Designing a minibinder against heat shock protein 15

Our target is heat shock protein 15 from Pseudomonadota: MSEPAASGHPASARIDRWLFAVRLFKSRSLAAQAVSGGRVHVNGARVKPAHEVRPGDRVSFARGTVQFECAVAGVPQRRGPAAAAARCYEETPASAARGAEFATRMKLAAGLTPRPRQRPDKHDRRLLRRLRGRI

Our starting design is a helical minibinder of 90 residues: SELEDAVIEYLAGEDDDERDAAIEKIARFFERRGMEELAAGVRFFFEADGYEDLLAILERVLEKVFGASPEFLERFRRAREEALERVRSE

Here is the predicted structure of the unmutated complex.
Amino acid sequence: MSEPAASGHPASARIDRWLFAVRLFKSRSLAAQAVSGGRVHVNGARVKPAHEVRPGDRVSFARGTVQFECAVAGVPQRRGPAAAAARCYEETPASAARGAEFATRMKLAAGLTPRPRQRPDKHDRRLLRRLRGRI
Amino acid sequence: SELEDAVIEYLAGEDDDERDAAIEKIARFFERRGMEELAAGVRFFFEADGYEDLLAILERVLEKVFGASPEFLERFRRAREEALERVRSE
Repeated sequence: MSEPAASGHPASARIDRWLFAVRLFKSRSLAAQAVSGGRVHVNGARVKPAHEVRPGDRVSFARGTVQFECAVAGVPQRRGPAAAAARCYEETPASAARGAEFATRMKLAAGLTPRPRQRPDKHDRRLLRRLRGRI
Repeated sequence: SELEDAVIEYLAGEDDDERDAAIEKIARFFERRGMEELAAGVRFFFEADGYEDLLAILERVLEKVFGASPEFLERFRRAREEALERVRSE
């Protein structure tokens, strides 16, 4: 069941600790809250903060309104630098596409598209009116 | 203003817990005004380490939607440079 710790990596870790250790959540408390609140799923099922994950498990959770999904690739002992953390999971192509599409949409709505065509953009004015939230 | 204060709090954050608390204030501010997509956006970019995009969006919204003064926007831009330098040093 558990993988040996031959390289100094544990065979498994609590999901709340793992999420923090691989930099998917900014703090341990934020990770624990997300798991307790049912925001995090492992292999399609809601789990408790103490649930153990290991390489091959699938983890998903909401980032705002966008679902993030990855496979566990490593279980580090502690939170490390971004490059090391990124090697510990493999984001699915569908998840990466959802995130990129959302980011593009938000930047377009704010008028931050690279090199717009130099014309007055009625599109931008309409989107800005929506963003104002005038009620 | 409430939004301006929360944005400055975000920029002054010394760690991600402080920054998250400020992001939640910003997101709740937008939610109370029916700006749910923008609230989702600020949470998304913060969680995804999209700091430059997040701050660019906040600057645009402060200026174009909430009419922040030129003096506040200059203050924001100075604080932004300091905040990005701090985050990148990690």

Let's walk around the site. At one end, the target's K26 and S27 lie in a loop, with L30 on the adjoining helix. They meet the binder's second helix, while binder residues F46, D49 and Y51 also gather around the lysine. In the middle, the binder's third helix lays F44 and F45 on a largely nonpolar surface formed by target V66, G99, F102, A103 and M106. Target R105 and K107 make salt bridges nearby. Finally, the binder's fourth helix covers target A110 and L112, and binder M35, L38 and V65 reach the target's last helix around L131 and R132.

All the structures and binding changes we discuss are computed, and none has been measured. At each step, a script edits the parent sequence, meaning the best design so far, and the edits carry forward only if the prediction improves.

1. We begin with F44L/I57V, which is predicted to bind much more weakly than the starting design. In the parent sequence, binder F44 rests on target V66, G99 and F102, and binder I57 on target L112. Both replacements are smaller, so they may leave these surfaces poorly filled. The edited binder cannot be placed reliably, however, so we have no new contacts to inspect.

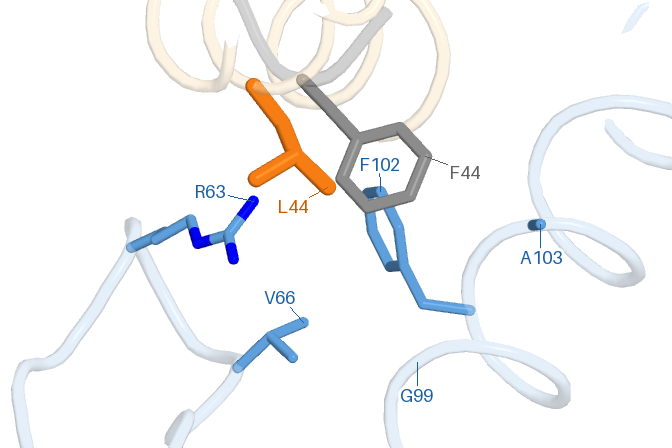
F44L beside target V66, G99 and F102, with the old side chain in gray, the new one in orange and target residues in blue. Throughout, dashed lines are the polar contacts of just the one model drawn; some don't hold up in repeat predictions, and the text doesn't count them.

2. With I8M/D16N, the design is predicted to bind more tightly, and it becomes the parent sequence. Binder position 8, in the first helix, has no lasting contact either way. In the second helix, binder N16 still lies against target K26 and adds a hydrogen bond to its backbone. An amide can donate a hydrogen bond where a carboxylate cannot, a plausible explanation, though this step does not separate the edits.

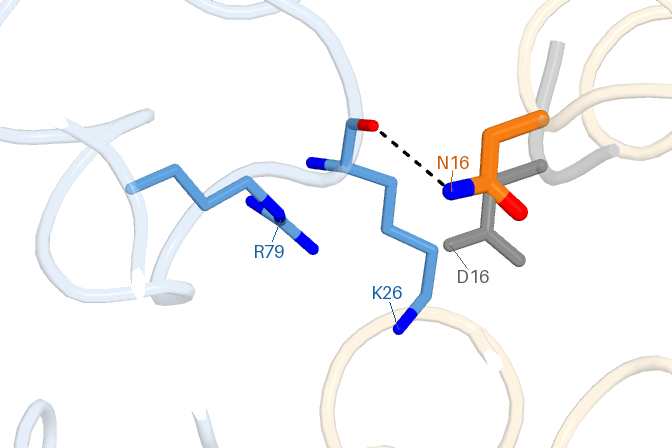
D16N, with target K26 and R79.

3. Next comes D17E/F46K, and predicted binding is much weaker. The longer glutamate at binder position 17 loses the hydrogen bond to target S27. Binder F46 packs against target K26 and makes a backbone hydrogen bond with it, whereas lysine only grazes target K26 and L30. The whole binder shifts, perhaps partly because a positive charge now approaches a lysine.

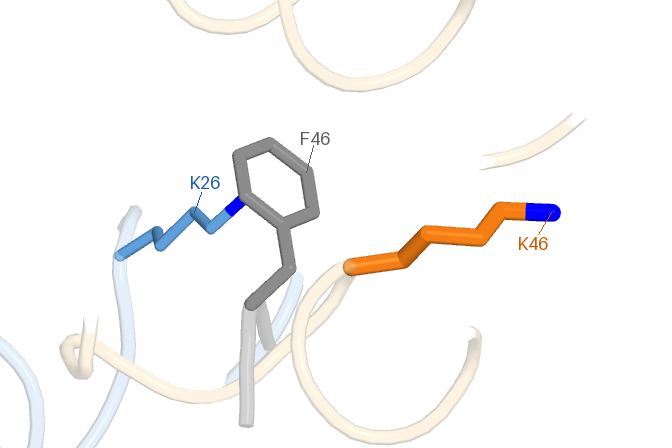
F46K near target K26, with the old binder overlaid on the new pose.

4. N16D/E36P is predicted to bind more weakly. Returning binder position 16 to aspartate removes the hydrogen bond to the backbone of target K26. Binder position 36 makes no regular contact before or after, although proline could disturb the third helix. Either edit might contribute.

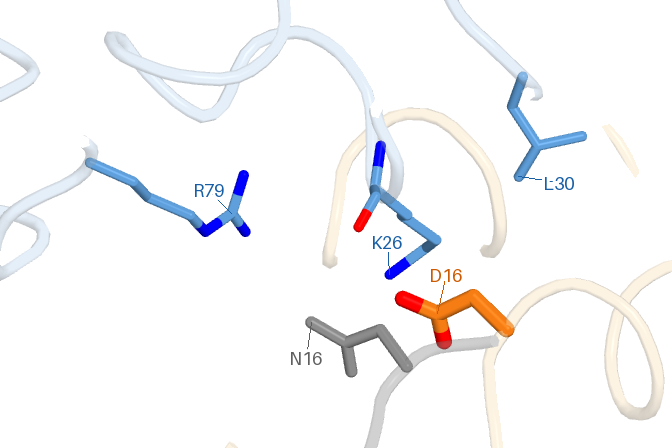
N16D, with target K26, L30 and R79.

5. For F46E/V65E, the model predicts much weaker binding. Binder E46 still touches target K26, but without the backbone hydrogen bond, and binder position 65 gives up its packing on target R132. The hydrogen bonds from binder D17 and Y51 also disappear. Offering acids to a basic target apparently does not make up for lost nonpolar packing here.

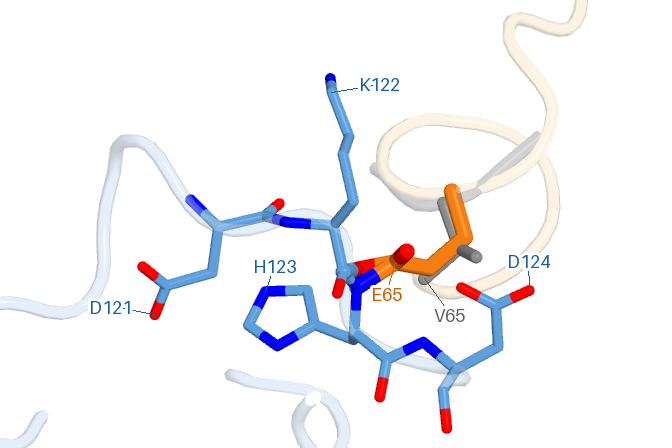
V65E near target D121, K122, H123 and D124, with the old binder overlaid on the new pose.

6. Now take M35L/F45Y, which is expected to bind more weakly. In a binder loop, L35 keeps target L131 and R132 and also reaches L128. Binder Y45 keeps target A103 and M106 and adds a hydrogen bond to the A103 backbone. These added contacts do not explain the outcome, and they remind us that a busier interface need not be a better one.

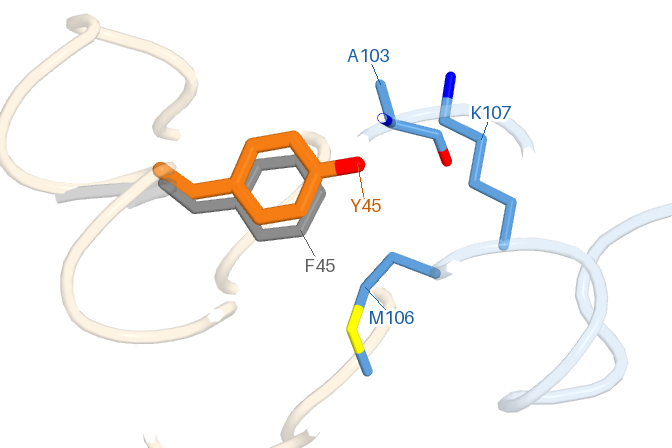
F45Y among target A103, M106 and K107.

7. E37G/F44H binds much more weakly in the prediction. Both edits fall in the binder's third helix. Glycine removes the salt bridge to target R105 and may loosen the helix. Histidine, smaller and more polar than phenylalanine, retains target V66 and F102 but loses R63 and G99. The binder also moves, and its A56 leaves target L112.

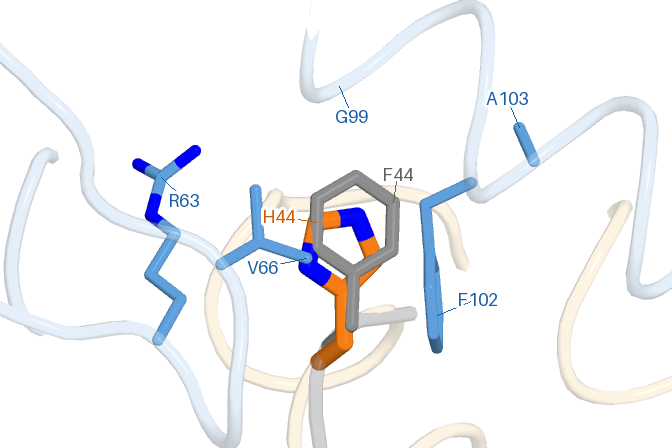
F44H, with target R63, V66, G99 and F102.

8. The single edit A79R leaves predicted binding essentially unchanged. This position is in the binder's fifth helix, where neither alanine nor arginine makes a sustained contact with the target. That probably explains why a long, charged side chain is tolerated. We keep the parent sequence.

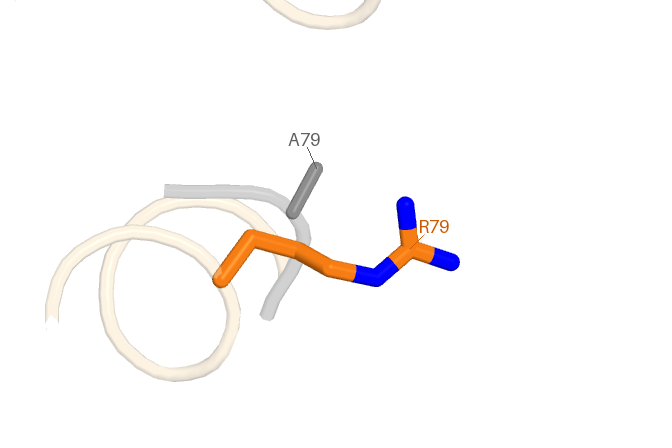
A79R, with no target residue near enough to be drawn.

9. With D20I/R33Y, the model has the design binding more weakly. Both positions are in the binder's second helix. Isoleucine touches target K26 as well as L30, and tyrosine finds target D124. But the binder settles differently, losing its hydrogen bond to target S27, a salt bridge from its E47 to target R39, and packing between its A56 and target L112. Those losses may outweigh the local gains.

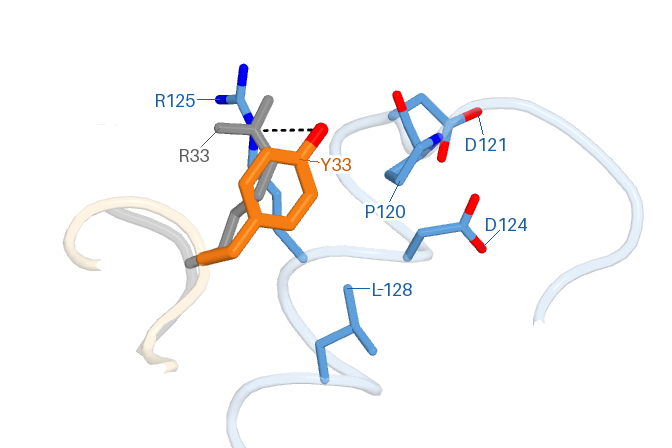
R33Y near target D124, R125 and L128, with the old binder overlaid on the new pose.

10. F44Y/A56D is predicted to bind about as tightly as the parent sequence, which stays in place. Binder Y44 still covers target R63, V66 and F102, though not G99. Binder D56 loses alanine's contact with target L112, and binder R60 loses its hydrogen bond to target A110. Tyrosine seems acceptable at position 44, perhaps because it preserves the six-membered ring.

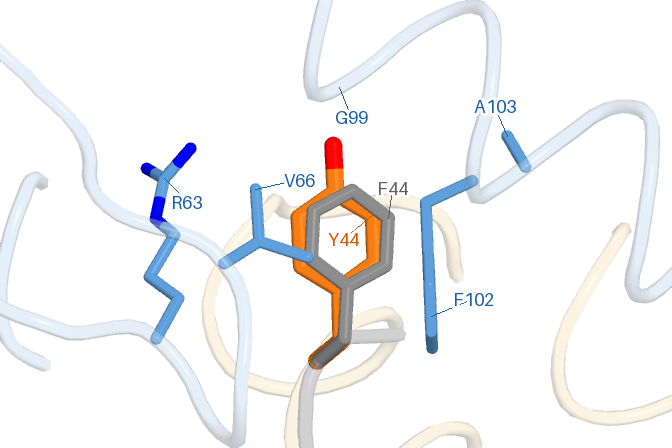
F44Y, with target R63, V66 and F102.

11. Moving to N16D/K64V, we get weaker predicted binding. Binder position 64, in the fourth helix, has no consistent target partner as lysine or valine. Binder D16 again touches target K26 without bonding to its backbone. That repeats the pattern of step 4 and makes the aspartate the likelier cause.

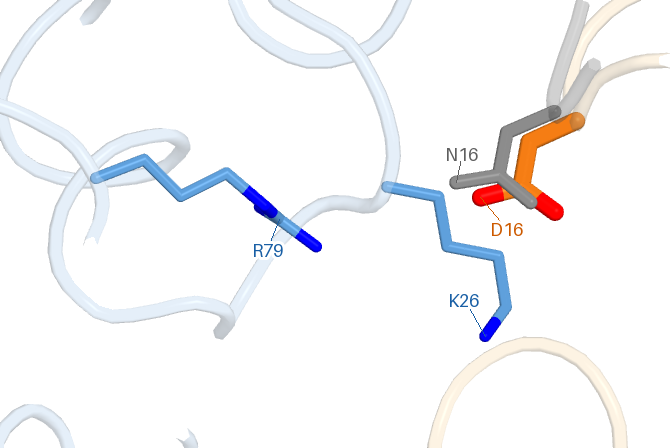
N16D beside target K26 and R79.

12. D20H is predicted to bind more tightly, and it joins the parent sequence. Binder position 20 rests against target L30 before and after, so the contacts alone do not explain the gain. A largely neutral ring may simply be a better neighbor for leucine than a carboxylate is. The isoleucine of step 9 is no clean test of that idea, because it comes with another edit and a shifted binder.

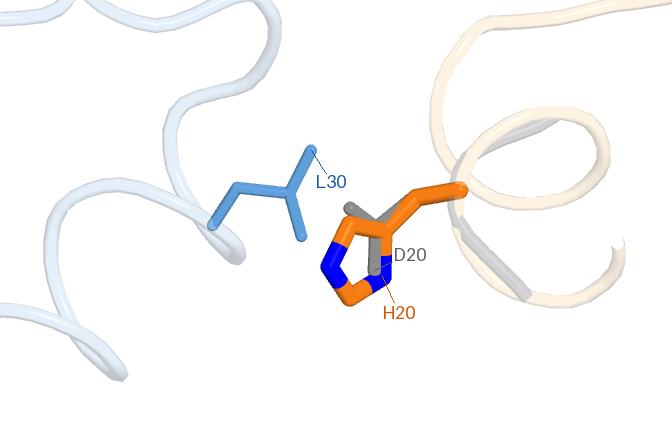
D20H next to target L30.

13. For R33T/G41V, computed binding is much weaker. Binder R33 only brushes target R132, so threonine has little contact to lose. In the third helix, binder V41 presses on target F102 and M106, which glycine scarcely reaches. Meanwhile binder F45 loses target M106, and binder V65 loses target R132. The branched valine may act as a wedge where the helices need to approach closely.

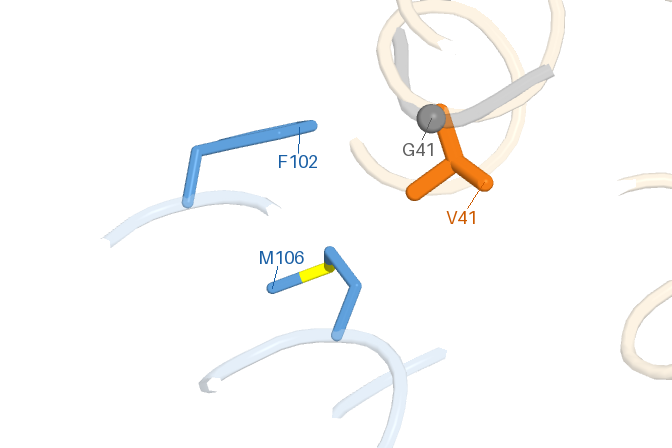
G41V facing target F102 and M106.

14. F44M/Y51R is modelled as binding much more weakly. The flexible methionine keeps target R63 and F102 but lets go of V66 and G99. The arginine, in the binder's fourth helix, puts a positive charge close to target K26. The binder shifts, and despite some new contacts, its F46 loses the backbone hydrogen bond to that lysine. Poorer packing and repulsion could both matter.

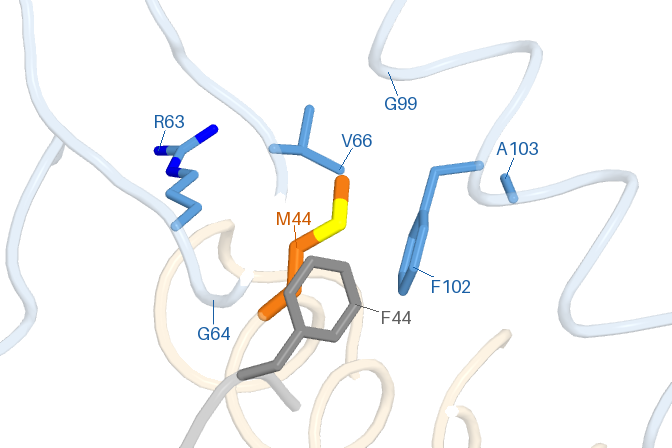
F44M, with target R63, V66, G99 and F102.

15. The pair M35E/L38V is predicted to bind more weakly. Binder E35 touches target R130 and L131, where methionine touches L131 and R132. Binder V38 stays on target L131, as leucine does. Since contact largely survives, the cost may lie in its quality, with a charged residue and a shorter one now covering a leucine.

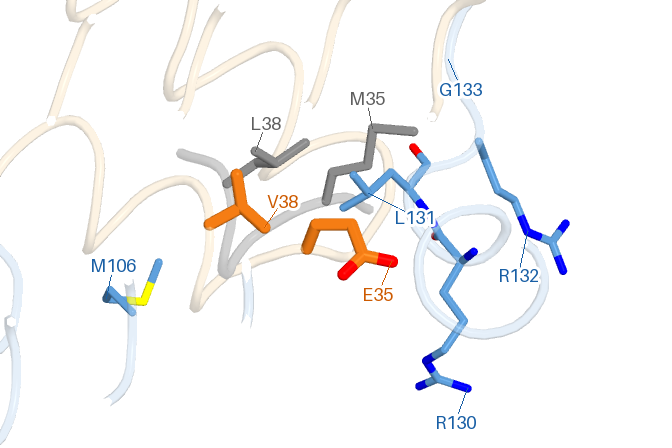
M35E/L38V near target R130, L131 and R132.

16. On its own, A40I weakens predicted binding. Alanine in the binder's third helix sits against target T65, while isoleucine meets target F102 instead. Binder R60 gains target L112, but binder F46 loses its backbone hydrogen bond to target K26. The added bulk may alter how the helix seats.

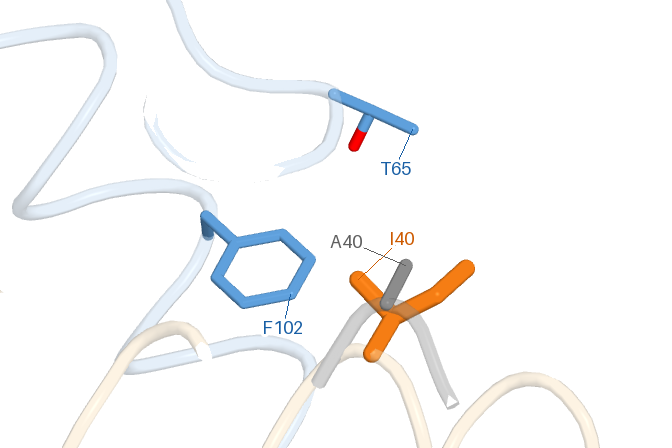
A40I, with target T65 and F102.

17. Here is N16D alone, and it is predicted to bind more weakly. The hydrogen bond to the backbone of target K26 goes, and a salt bridge gained between binder E37 and target R105 does not compensate. With no accompanying edit, we can now assign the preference to asparagine itself, most likely through that hydrogen bond.

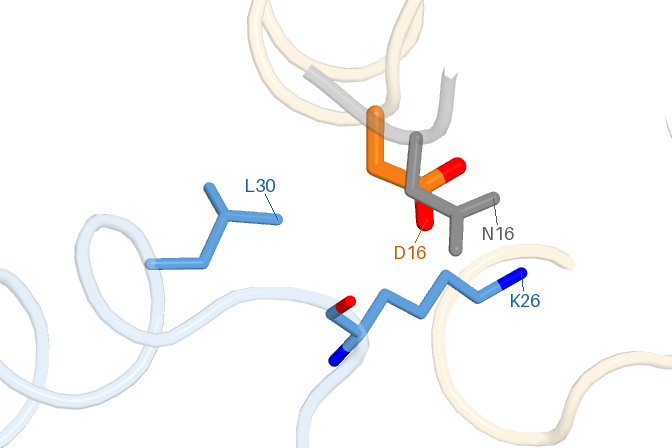
N16D next to target K26 and L30.

18. D49S/A83F binds more tightly in the prediction, so both edits enter the parent sequence. In a binder loop, serine replaces the salt bridge to target K26 with a hydrogen bond. Binder position 83, in the fifth helix, has no stable target contact either way. Elsewhere, binder E37 pairs with target R105 and binder V65 reaches target L131. A subtle change in fit is possible, but we cannot credit either edit alone.

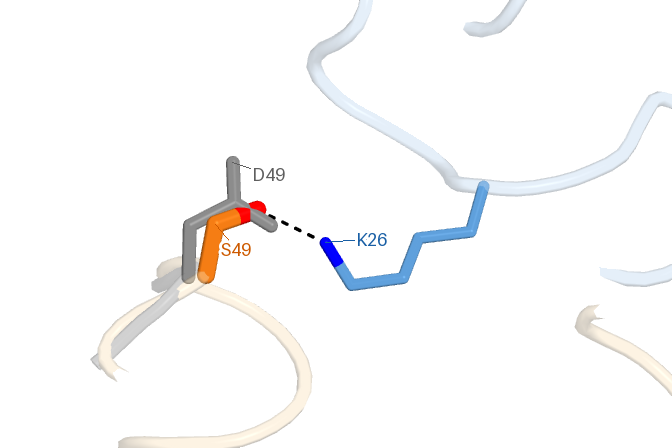
D49S beside target K26.

19. R28N/F46W is expected to bind more weakly. Binder position 28, in the second helix, engages no target residue steadily. Binder W46 preserves both the packing and the backbone hydrogen bond with target K26, yet binder S49 and Y51 lose their hydrogen bonds to that lysine. The larger ring may disturb their arrangement.

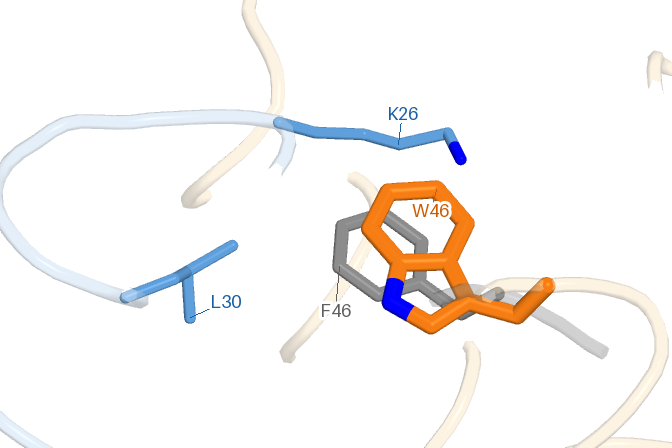
F46W, with target K26 and L30.

The best design is therefore the one from step 18, carrying I8M/D16N/D20H/D49S/A83F, and it is predicted to bind much more tightly than our starting design.

Here is its sequence: SELEDAVMEYLAGEDNDERHAAIEKIARFFERRGMEELAAGVRFFFEASGYEDLLAILERVLEKVFGASPEFLERFRRAREEFLERVRSE

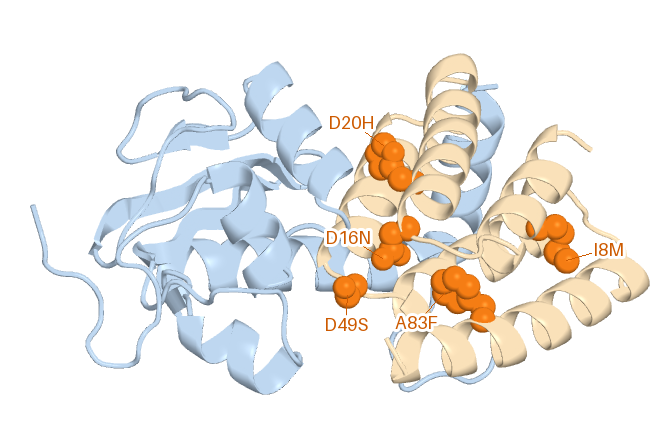
The final complex, with the target in pale blue, the binder in pale orange and the side chains that differ from the start as orange spheres.

So what does this target want from a binder? Around target K26, S27 and L30, the predictions favor well-placed hydrogen bonds over simply supplying negative charge. The clearest preferences are asparagine at binder position 16 and histidine at 20, each tested alone against aspartate. Binder D17, F46, S49 and Y51 complete this region, though the evidence for them comes from paired edits.

In the middle, the predictions favor phenylalanine at binder position 44, with tyrosine apparently tolerated, alongside F45 and small residues at 40 and 41. The best design also keeps acidic E37 and D53 opposite target R105 and K107, and E47 opposite target R39. Its nonpolar M35, L38 and V65 cover target L131, while its A56 and I57 cover target L112.

The predictions argue against extra bulk at binder position 40. Less certainly, because these edits come in pairs, they also argue against valine at 41, losing the six-membered ring at 44, a charge or larger ring at 46, and arginine at 51, next to target K26.